# Supplementary Note: A Nanobody Interface on a Basic Helical Surface of a Polymerase Beta-Like Domain

## The covered surface and the starting contacts

The surface covered by the binder is formed by helices and a glycine-containing loop. It combines exposed lysines and arginines with greasy patches, so both charge and shape matter. It belongs to the DNA polymerase beta-like N-terminal domain-containing protein from a Dehalococcoidia bacterium; the sequence used may be one domain of it. The binder was a nanobody, numbered sequentially rather than by an antibody scheme.

Target sequence: MVSNKEIAELFDSMASLLEIKGDSIFKIRAYRRAARIIEQLPTPLEQAIKDGVNLMSIPGIGKAISNKIEEMVSTGKVATYERLKGELSPRNL

Starting nanobody sequence: QVQLQESGGGLVQAGGSLRLSCAASGNLFRFNEVGWYRQAPGKERELVASINRRGSTEYADSVKGRFTISRDNAKNTVYLQMNSLKPEDTAVYYCAAARDYLYSSDDSDDPVTTYWGQGTQVTVSS

Predicted complex (target, then binder):
């Protein structure tokens, strides 16, 4: 049920939150690069996971990104994203 | 295990030029991106310039047109050419490199590992 577009949007959102926090540009770009790769994949990631494909075999997709894709597909949420959102509450702004 | 060593800093008058070098102990092609950050006294560290594996570059708005990042793969070195220097450019300049996903790992939540040099001081006098 989770589309590649939704997963890519999650990573773009994470990159945007990190940018607001002034985090490492390399981390920000890693999430954005992952989003672009995912948008261009010919096969739904949910199907790839069901088929037992190792997501780390995709260039630009490492262990941290792969784990977050699997978390999003299985639960609909990514803990790191929820934490980042909480850290940017109105009090922190 | 990667070590980054900056050089080329120093004291220079406004309008002058410096070239910073960052020598890596490992193969720079293993890094997705390499770049330069700077930190002025009392300020947050900020990106100055970066160059990725494909040669694409980015610059902070405050340095566009004055600074040029480049790489020499044969020497395993990244350079920052700094022209038309201003007192506002005074800072400690750090080389940084990022390596993604195939990094050995513990259960890091971060998508990349970033390696930092020790920094080199650039001081621009008026």
């Amino acid at each position: 049920m989770v589309s590649n577009k939704e997963i890519a949007e999650l990573f773009d959102s994470m990159a945007s939150l990190l940018e607001i926090k002034g985090d490492s540009i390399f981390k920000i770009r890693a999430y954005r690069r992952a989003a672009r790769i995912i948008e261009q994949l010919p096969t739904p990631l949910e199907q790839a996971i069901k088929d037992g494909v190792n997501l780390m075999s995709i260039p630009g997709i490492g262990k941290a990104i792969s784990n977050k894709i699997e978390e999003m597909v299985s639960t609909g949420k990514v803990a790191t994203y929820e934490r980042l959102k909480g850290e940017l509450s109105p009090r922190n702004l | 295990q990667v070590q980054l060593q900056e050089s080329g800093g120093g004291l220079v008058q406004a309008g002058g030029s410096l070239r910073l070098s960052c020598a890596a102990s490992g193969n720079l092609f293993r890094f997705n991106e390499v770049g330069w950050y700077r930190q002025a006294p009392g300020k947050e560290r900020e990106l100055v310039a970066s160059i990725n594996r494909r040669g694409s570059t980015e610059y902070a708005d405050s340095v566009k047109g004055r600074f040029t990042i480049s790489r020499d793969n044969a020497k395993n070195t990244v350079y920052l050419q700094m022209n038309s220097l201003k007192p506002e450019d005074t800072a400690v300049y750090y080389c940084a490199a990022a390596r993604d996903y195939l990094y050995s790992s513990d259960d890091s939540d971060d998508p990349v590992t970033t390696y930092w040099g020790q920094g080199t001081q650039v001081t621009v006098s008026s």

Everything below was computed, not measured: structures came from a prediction model, and its interface score, not an experiment, decided how each variant compared.

On the target, Ile25, Phe26, Ala30, Tyr31 and Ile65 offered nonpolar contacts, while Lys27, Arg29, Arg33, Lys63, Lys68 and Arg83 supplied positive charge. In the starting model, binder Glu33 (CDR1) and Glu58 (CDR2) formed salt bridges with target Arg29, and binder Ser50 (CDR2) hydrogen-bonded to it. CDR3 covered most of the rest. Its Asp100, Asp107, Asp109 and Asp110 met basic target residues, while Pro111, Val112 and Thr114 lay against the helices.

The incumbent was the best design so far. A variant replaced it only when predicted to be better; otherwise the next variant started from the same incumbent.

## CDR3 across the helices

The first variant carried Y101W, a swap in CDR3, and its predicted binding was about the same as the incumbent's. Tyr101 had rested on target Gly60, and Trp101 did likewise. One large aromatic side chain probably substituted for another without changing much.

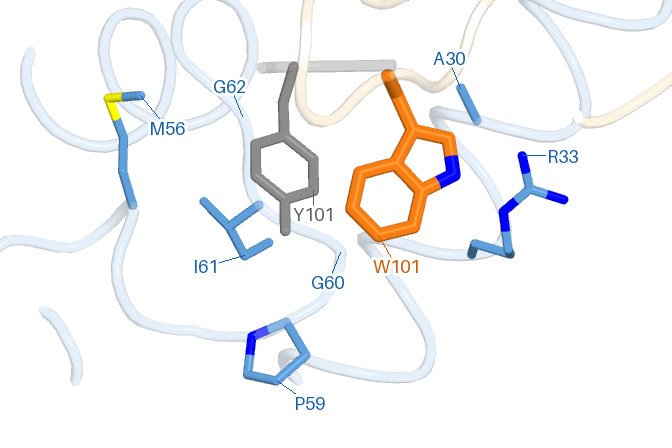
Close-up of Y101W, with the old side chain gray, the new one orange and target residues, including Arg33, Gly60 and Ile61, blue. Only one of the repeated predictions is pictured each time, with dashes for its possible hydrogen bonds; some don't hold up in repeat predictions, and the text doesn't count them.

The next variant combined N32D, E58Q, D109W and V112D, and was predicted to bind far more weakly. In the incumbent, Glu58 paired with target Arg29, Asp109 engaged Lys68, Thr80 and Arg83, and Val112 lay against Phe26 and Lys27; Asn32 had no steady contact. The model could not place this variant reliably, so its new contacts are unknown. Lost negative charge at 58 and 109 may have contributed, but the swaps were not separated.

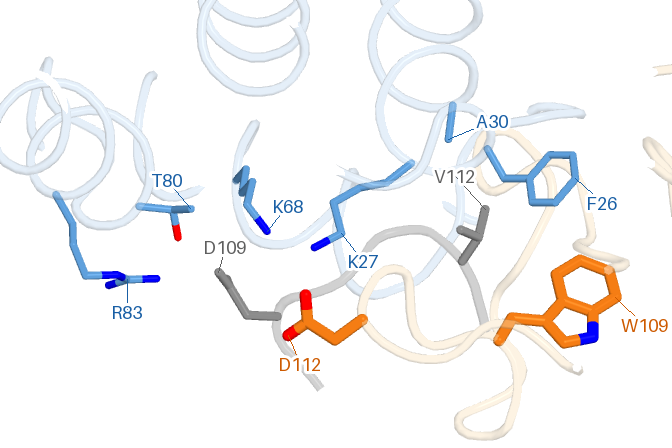
Close-up of V112D and D109W, with the variant laid onto the earlier design's pose near target Phe26, Lys27, Lys68, Thr80 and Arg83.

V112P was then tried alone, and the modelled interface deteriorated severely. Val112 had sat against target Phe26 and Lys27, but no dependable placement emerged for Pro112. Proline's restricted backbone may have disturbed this part of CDR3, though the contacts cannot confirm it.

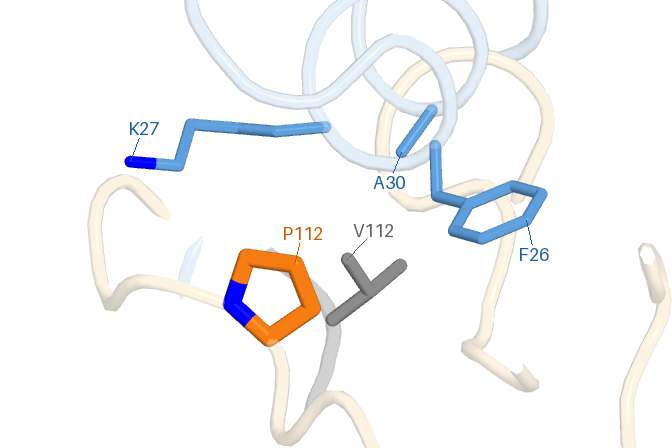
Close-up of V112P, with the variant laid onto the earlier design's pose near target Phe26, Lys27 and Ala30.

E58D, Y101P, S108Y and T114I came together in another variant, whose predicted binding was essentially unchanged. Asp58 kept the salt bridge with target Arg29, and Ile114 still met Phe26. Pro101 only grazed the glycine loop and Arg33, while Tyr108 gained contact with Asn67. Elsewhere, binder Asp107 lost its salt bridge with Lys63, and Asp110 lost its packing against Lys27. Gains and losses may have balanced, but no swap can be judged separately.

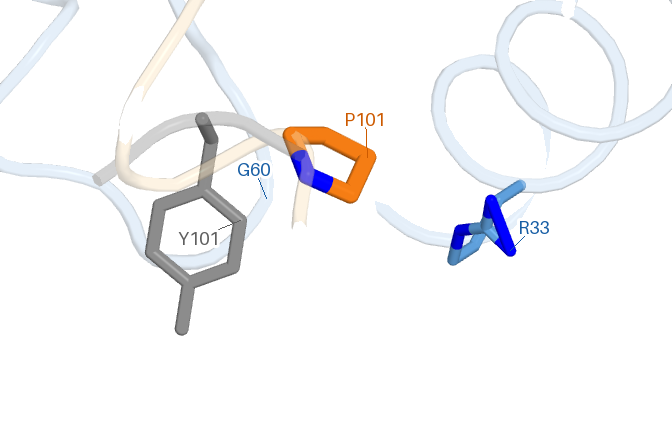
Close-up of Y101P, with the old binder laid onto the new pose near target Arg33 and Gly60.

With D100E, the modelled interface was about as good as before. Asp100 had formed a salt bridge with target Arg33, and Glu100 retained it. Keeping the negative charge probably mattered more here than the slightly longer side chain.

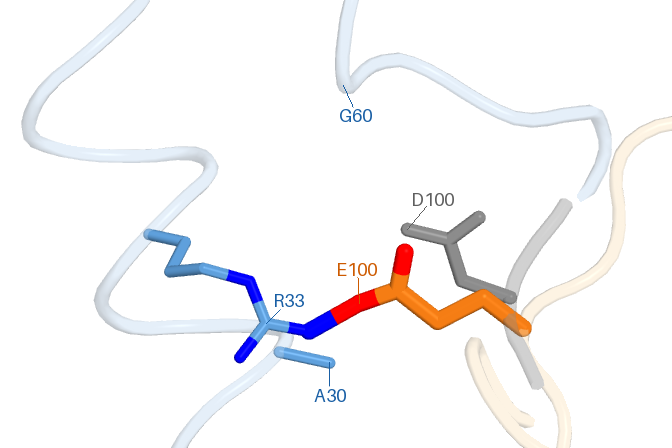
Close-up of D100E, with target Ala30, Arg33 and Gly60 drawn.

The swap D110L was predicted to weaken binding greatly. Asp110 had both packed against target Lys27 and formed a salt bridge with it. Leucine cannot supply that charge, a plausible reason for the decline, although the model gave no trustworthy placement from which to read new contacts.

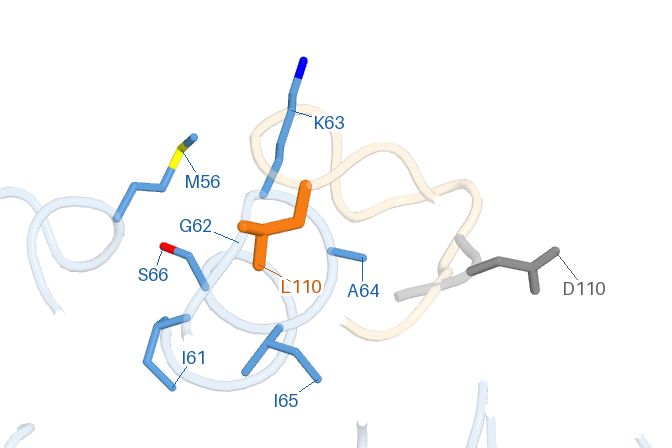
Close-up of D110L, with the variant laid onto the earlier design's pose near target residues including Met56, Lys63 and Ile65.

A further CDR3 variant joined A96G, A98T, Y101H and V112I, and its modelled interface was far worse. Ala96 had lightly touched target Phe26, Ala98 had rested on it, Tyr101 had met Gly60, and Val112 had covered Phe26 and Lys27. Again the model settled on no reliable arrangement. The contacts therefore do not explain the result, and blame cannot be assigned to any one swap.

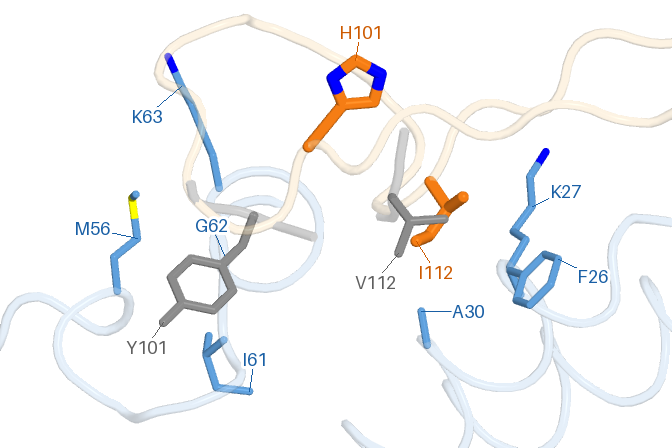
Close-up of V112I and Y101H, with target residues including Phe26, Lys27, Gly60 and Lys63 drawn.

## Arg29 and the glycine loop

In CDR2, S50K was predicted to bind far more weakly. Ser50 had hydrogen-bonded to target Arg29. Lysine placed a positive charge in a site facing arginine, so repulsion is a reasonable inference, but the variant had no confident placement.

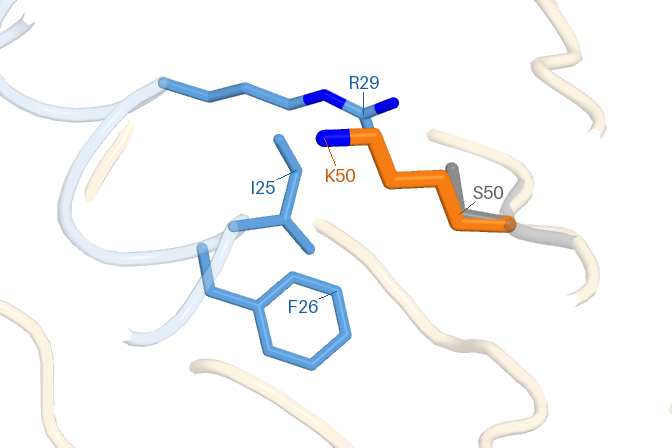
Close-up of S50K, with the variant laid onto the earlier design's pose near target Ile25, Phe26 and Arg29.

Next came E58D, D100I, Y101D and Y103S in one variant, which was predicted to bind more tightly and became the incumbent. Asp58 preserved the salt bridge with target Arg29. Ile100 gave up the one with Arg33 but rested on Gly60; Asp101 left Gly60 and formed a backbone-to-backbone hydrogen bond with Lys63. Ser103 brushed Lys63, while Asp107 lost its salt bridge there. The new loop contacts may have outweighed the lost charge pairs, but the gain belongs to the combination.

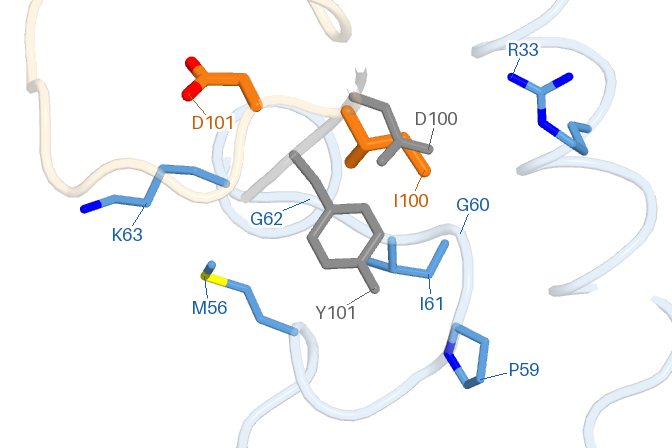
Close-up of Y101D and D100I, with target residues including Arg33, Gly60, Ile61 and Lys63 drawn.

To this new incumbent was added L102Y, and the modelled interface improved again, so Tyr102 was carried forward. Leu102 had made only slight contact with target Met56, Ile61 and Gly62. Tyr102 packed against Ile61 and Gly62, and its side chain hydrogen-bonded to the backbone of Gly60. Tyrosine's combination of an aromatic ring and a polar group likely suited this loop better than leucine.

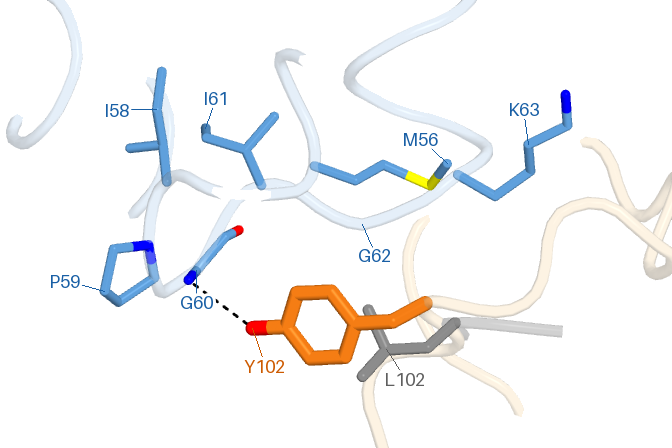
Close-up of L102Y, with target residues including Met56, Gly60, Ile61 and Gly62 drawn.

S50R returned to CDR2 and was predicted to bind more weakly. The hydrogen bond from Ser50 to target Arg29 gave way to an arginine packed against Arg29, with like charges close together. Glu33 gained packing there, but Asp58 lost its salt bridge with Arg29 and Asp110 lost its contacts with Lys27. Charge repulsion probably contributed.

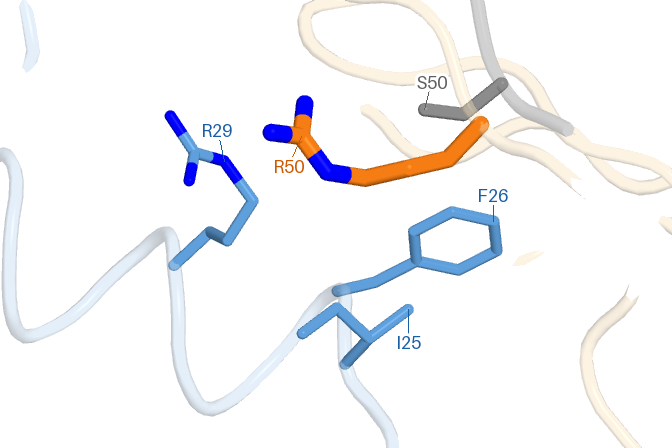
Close-up of S50R, with target Ile25, Phe26 and Arg29 drawn.

The variant with S50P, D101G, Y102L and S104G suffered a large predicted loss of binding. Pro50 no longer hydrogen-bonded to target Arg29, and Leu102 lacked the tyrosine's hydrogen bond to Gly60. Gly101 preserved the backbone link to Lys63, and Gly104 touched Lys63 as lightly as Ser104 had. Binder Glu33 also lost a salt bridge with target Arg33. Fewer polar contacts may explain part of the decline, but the swaps' effects cannot be divided.

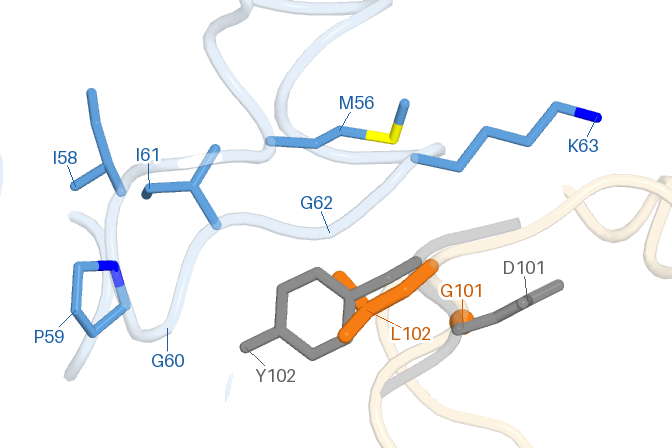
Close-up of Y102L and D101G, with target residues including Met56, Gly60, Ile61 and Lys63 drawn.

## The CDR3 segment facing Lys63

I100P, S103D, S104P and D107S were tested together, and the modelled interface deteriorated. Pro100 lost the contact that Ile100 had made with target Gly60. Asp103 still only skimmed Lys63, as Ser107 now did, whereas Pro104 gained a hydrogen bond to Lys63 through its own backbone. Glu33 gained packing on Arg29, but Asp109 lost its salt bridge with Arg83. The lost nonpolar contact at 100 may have contributed; the combination does not isolate it.

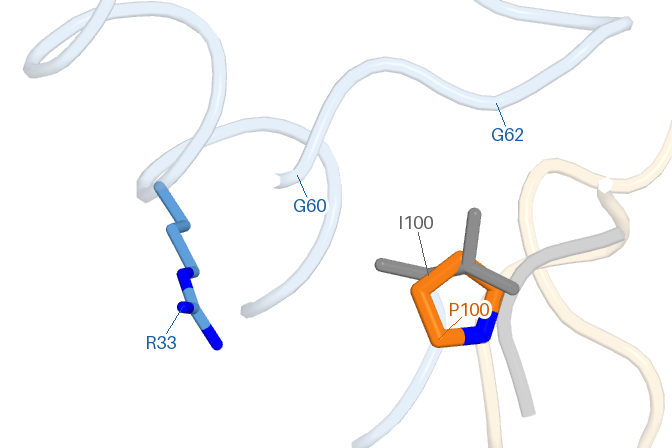
Close-up of I100P, with target Arg33, Gly60 and Gly62 drawn.

The single swap S104E was predicted to tighten binding, and the variant became the incumbent. Ser104 had made only passing contact with target Lys63; Glu104 formed a salt bridge with it and packed against Met56. Tyr102 also gained contact with Met56, and Asp106 with Lys63, although Asp109 lost its salt bridge with Arg83. Opposite charge at Lys63 offers a simple explanation for the improvement.

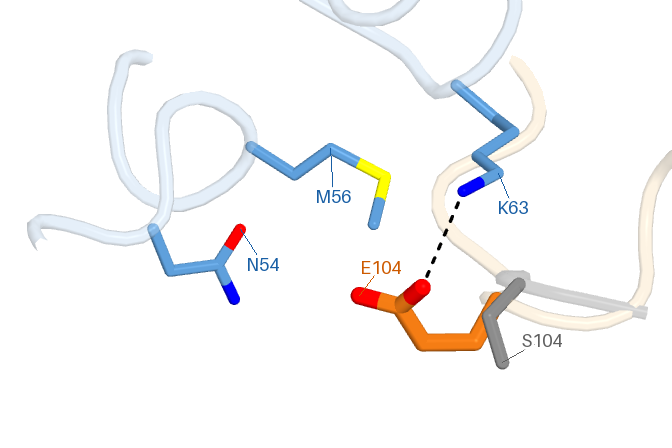
Close-up of S104E, with target Asn54, Met56 and Lys63 drawn.

## CDR1 and the far end of CDR3

L28I, in CDR1, left predicted binding about level with the incumbent. Neither Leu28 nor Ile28 had a steady target contact, which fits the small effect of exchanging similar nonpolar side chains. The salt bridge between binder Asp109 and target Arg83 reappeared, without a clear overall gain.

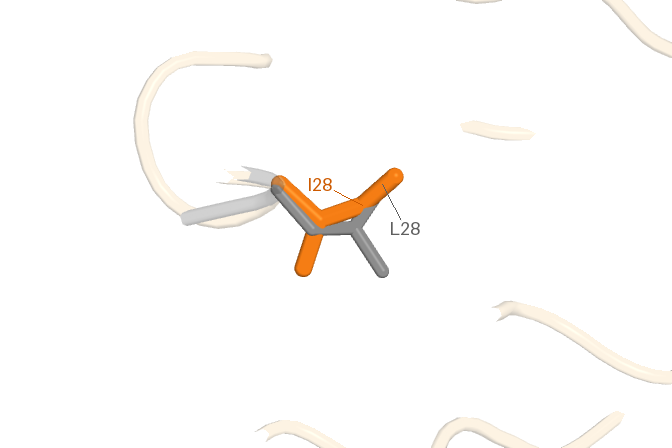
Close-up of L28I, where no target residue is close enough to be drawn.

D109L caused a severe predicted loss of binding. Leu109 retained the backbone hydrogen bond to target Lys68, but the salt bridge with Lys68 and both contacts with Thr80 disappeared. Tyr102, Glu104 and Asp106 also lost packing on Ile61, Met56 and Lys63, respectively. The missing negative charge was probably important, since the backbone contact alone did not preserve the interface.

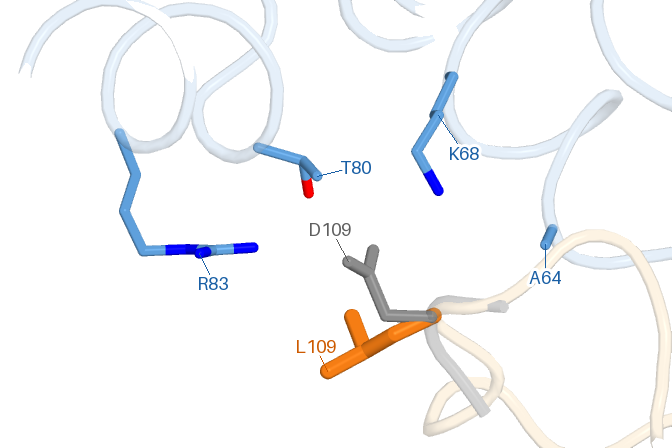
Close-up of D109L, with target Ala64, Lys68, Thr80 and Arg83 drawn.

At the CDR1 position facing the arginines, E33R was predicted to bind far more weakly. Glu33 had packed against target Phe26 and paired with both Arg29 and Arg33. Arg33 of the binder kept the Phe26 contact but placed like charge near target Arg29. Ser50 lost its hydrogen bond to Arg29, and Tyr102 and Glu104 lost packing on Ile61 and Met56. Charge reversal is the likeliest simple reason.

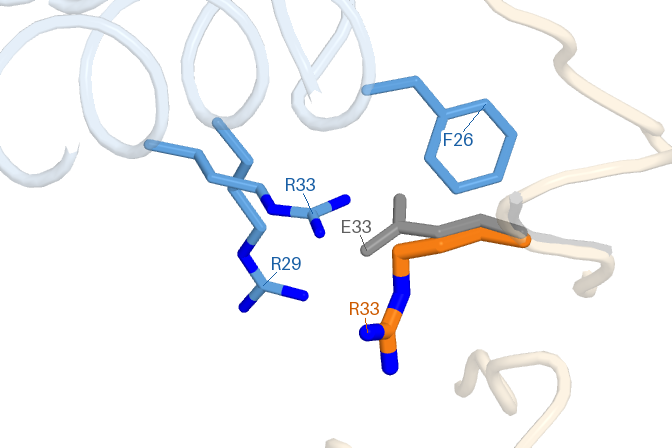
Close-up of E33R, with target Phe26, Arg29 and Arg33 drawn.

## The completed interface

The overall best was the incumbent established by S104E. Relative to the starting design, it carried E58D, D100I, Y101D, L102Y, Y103S and S104E. It was predicted to bind far more tightly than the start, with a confidently modelled interface.

Final nanobody sequence: QVQLQESGGGLVQAGGSLRLSCAASGNLFRFNEVGWYRQAPGKERELVASINRRGSTDYADSVKGRFTISRDNAKNTVYLQMNSLKPEDTAVYYCAAARIDYSESDDSDDPVTTYWGQGTQVTVSS

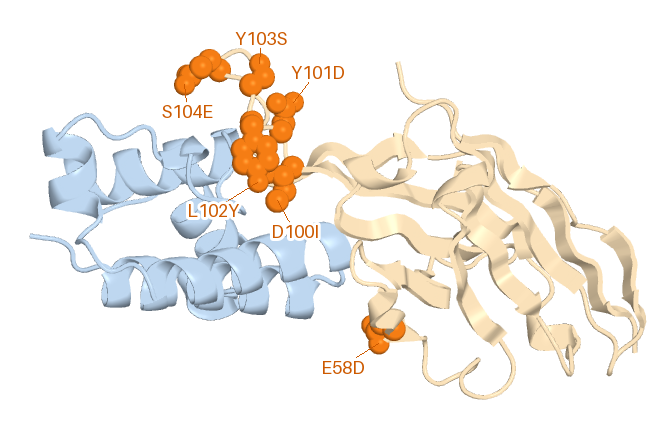
The whole final complex, with the target pale blue, the binder pale orange and side chains that differ from the start shown as orange spheres.

## What this target wants from a binder

The predictions favor acidic side chains opposite the target's basic residues. Glu33 served Arg29 and Arg33, Asp109 served Lys68, and Asp110 served Lys27; the single swaps E33R, D109L and D110L were all strongly unfavorable. At 58, either acid could maintain the Arg29 pairing, although aspartate was tested only in combinations. Glu104 was favored over serine for reaching Lys63 and Met56.

Position 50 favors a small polar residue near Arg29. Lysine and arginine were both unfavorable there, while proline appeared only in a weakened combination. At 102, tyrosine was favored over leucine because it could combine packing with a hydrogen bond at the glycine loop.

Val112 is best retained against Phe26 and Lys27: proline alone was strongly unfavorable, while aspartate and isoleucine were tested only within failing combinations. Positions 100 and 101 allow more than one solution. Aspartate and glutamate were equivalent at 100 in the starting context, yet isoleucine belonged to an improved combination. Tyrosine and tryptophan were similar at 101, and aspartate belonged to that same improvement.

The main things to avoid are positive charge facing Arg29, loss of the acids at 109 and 110, and proline at 112. These are predicted preferences, not demonstrated binding rules.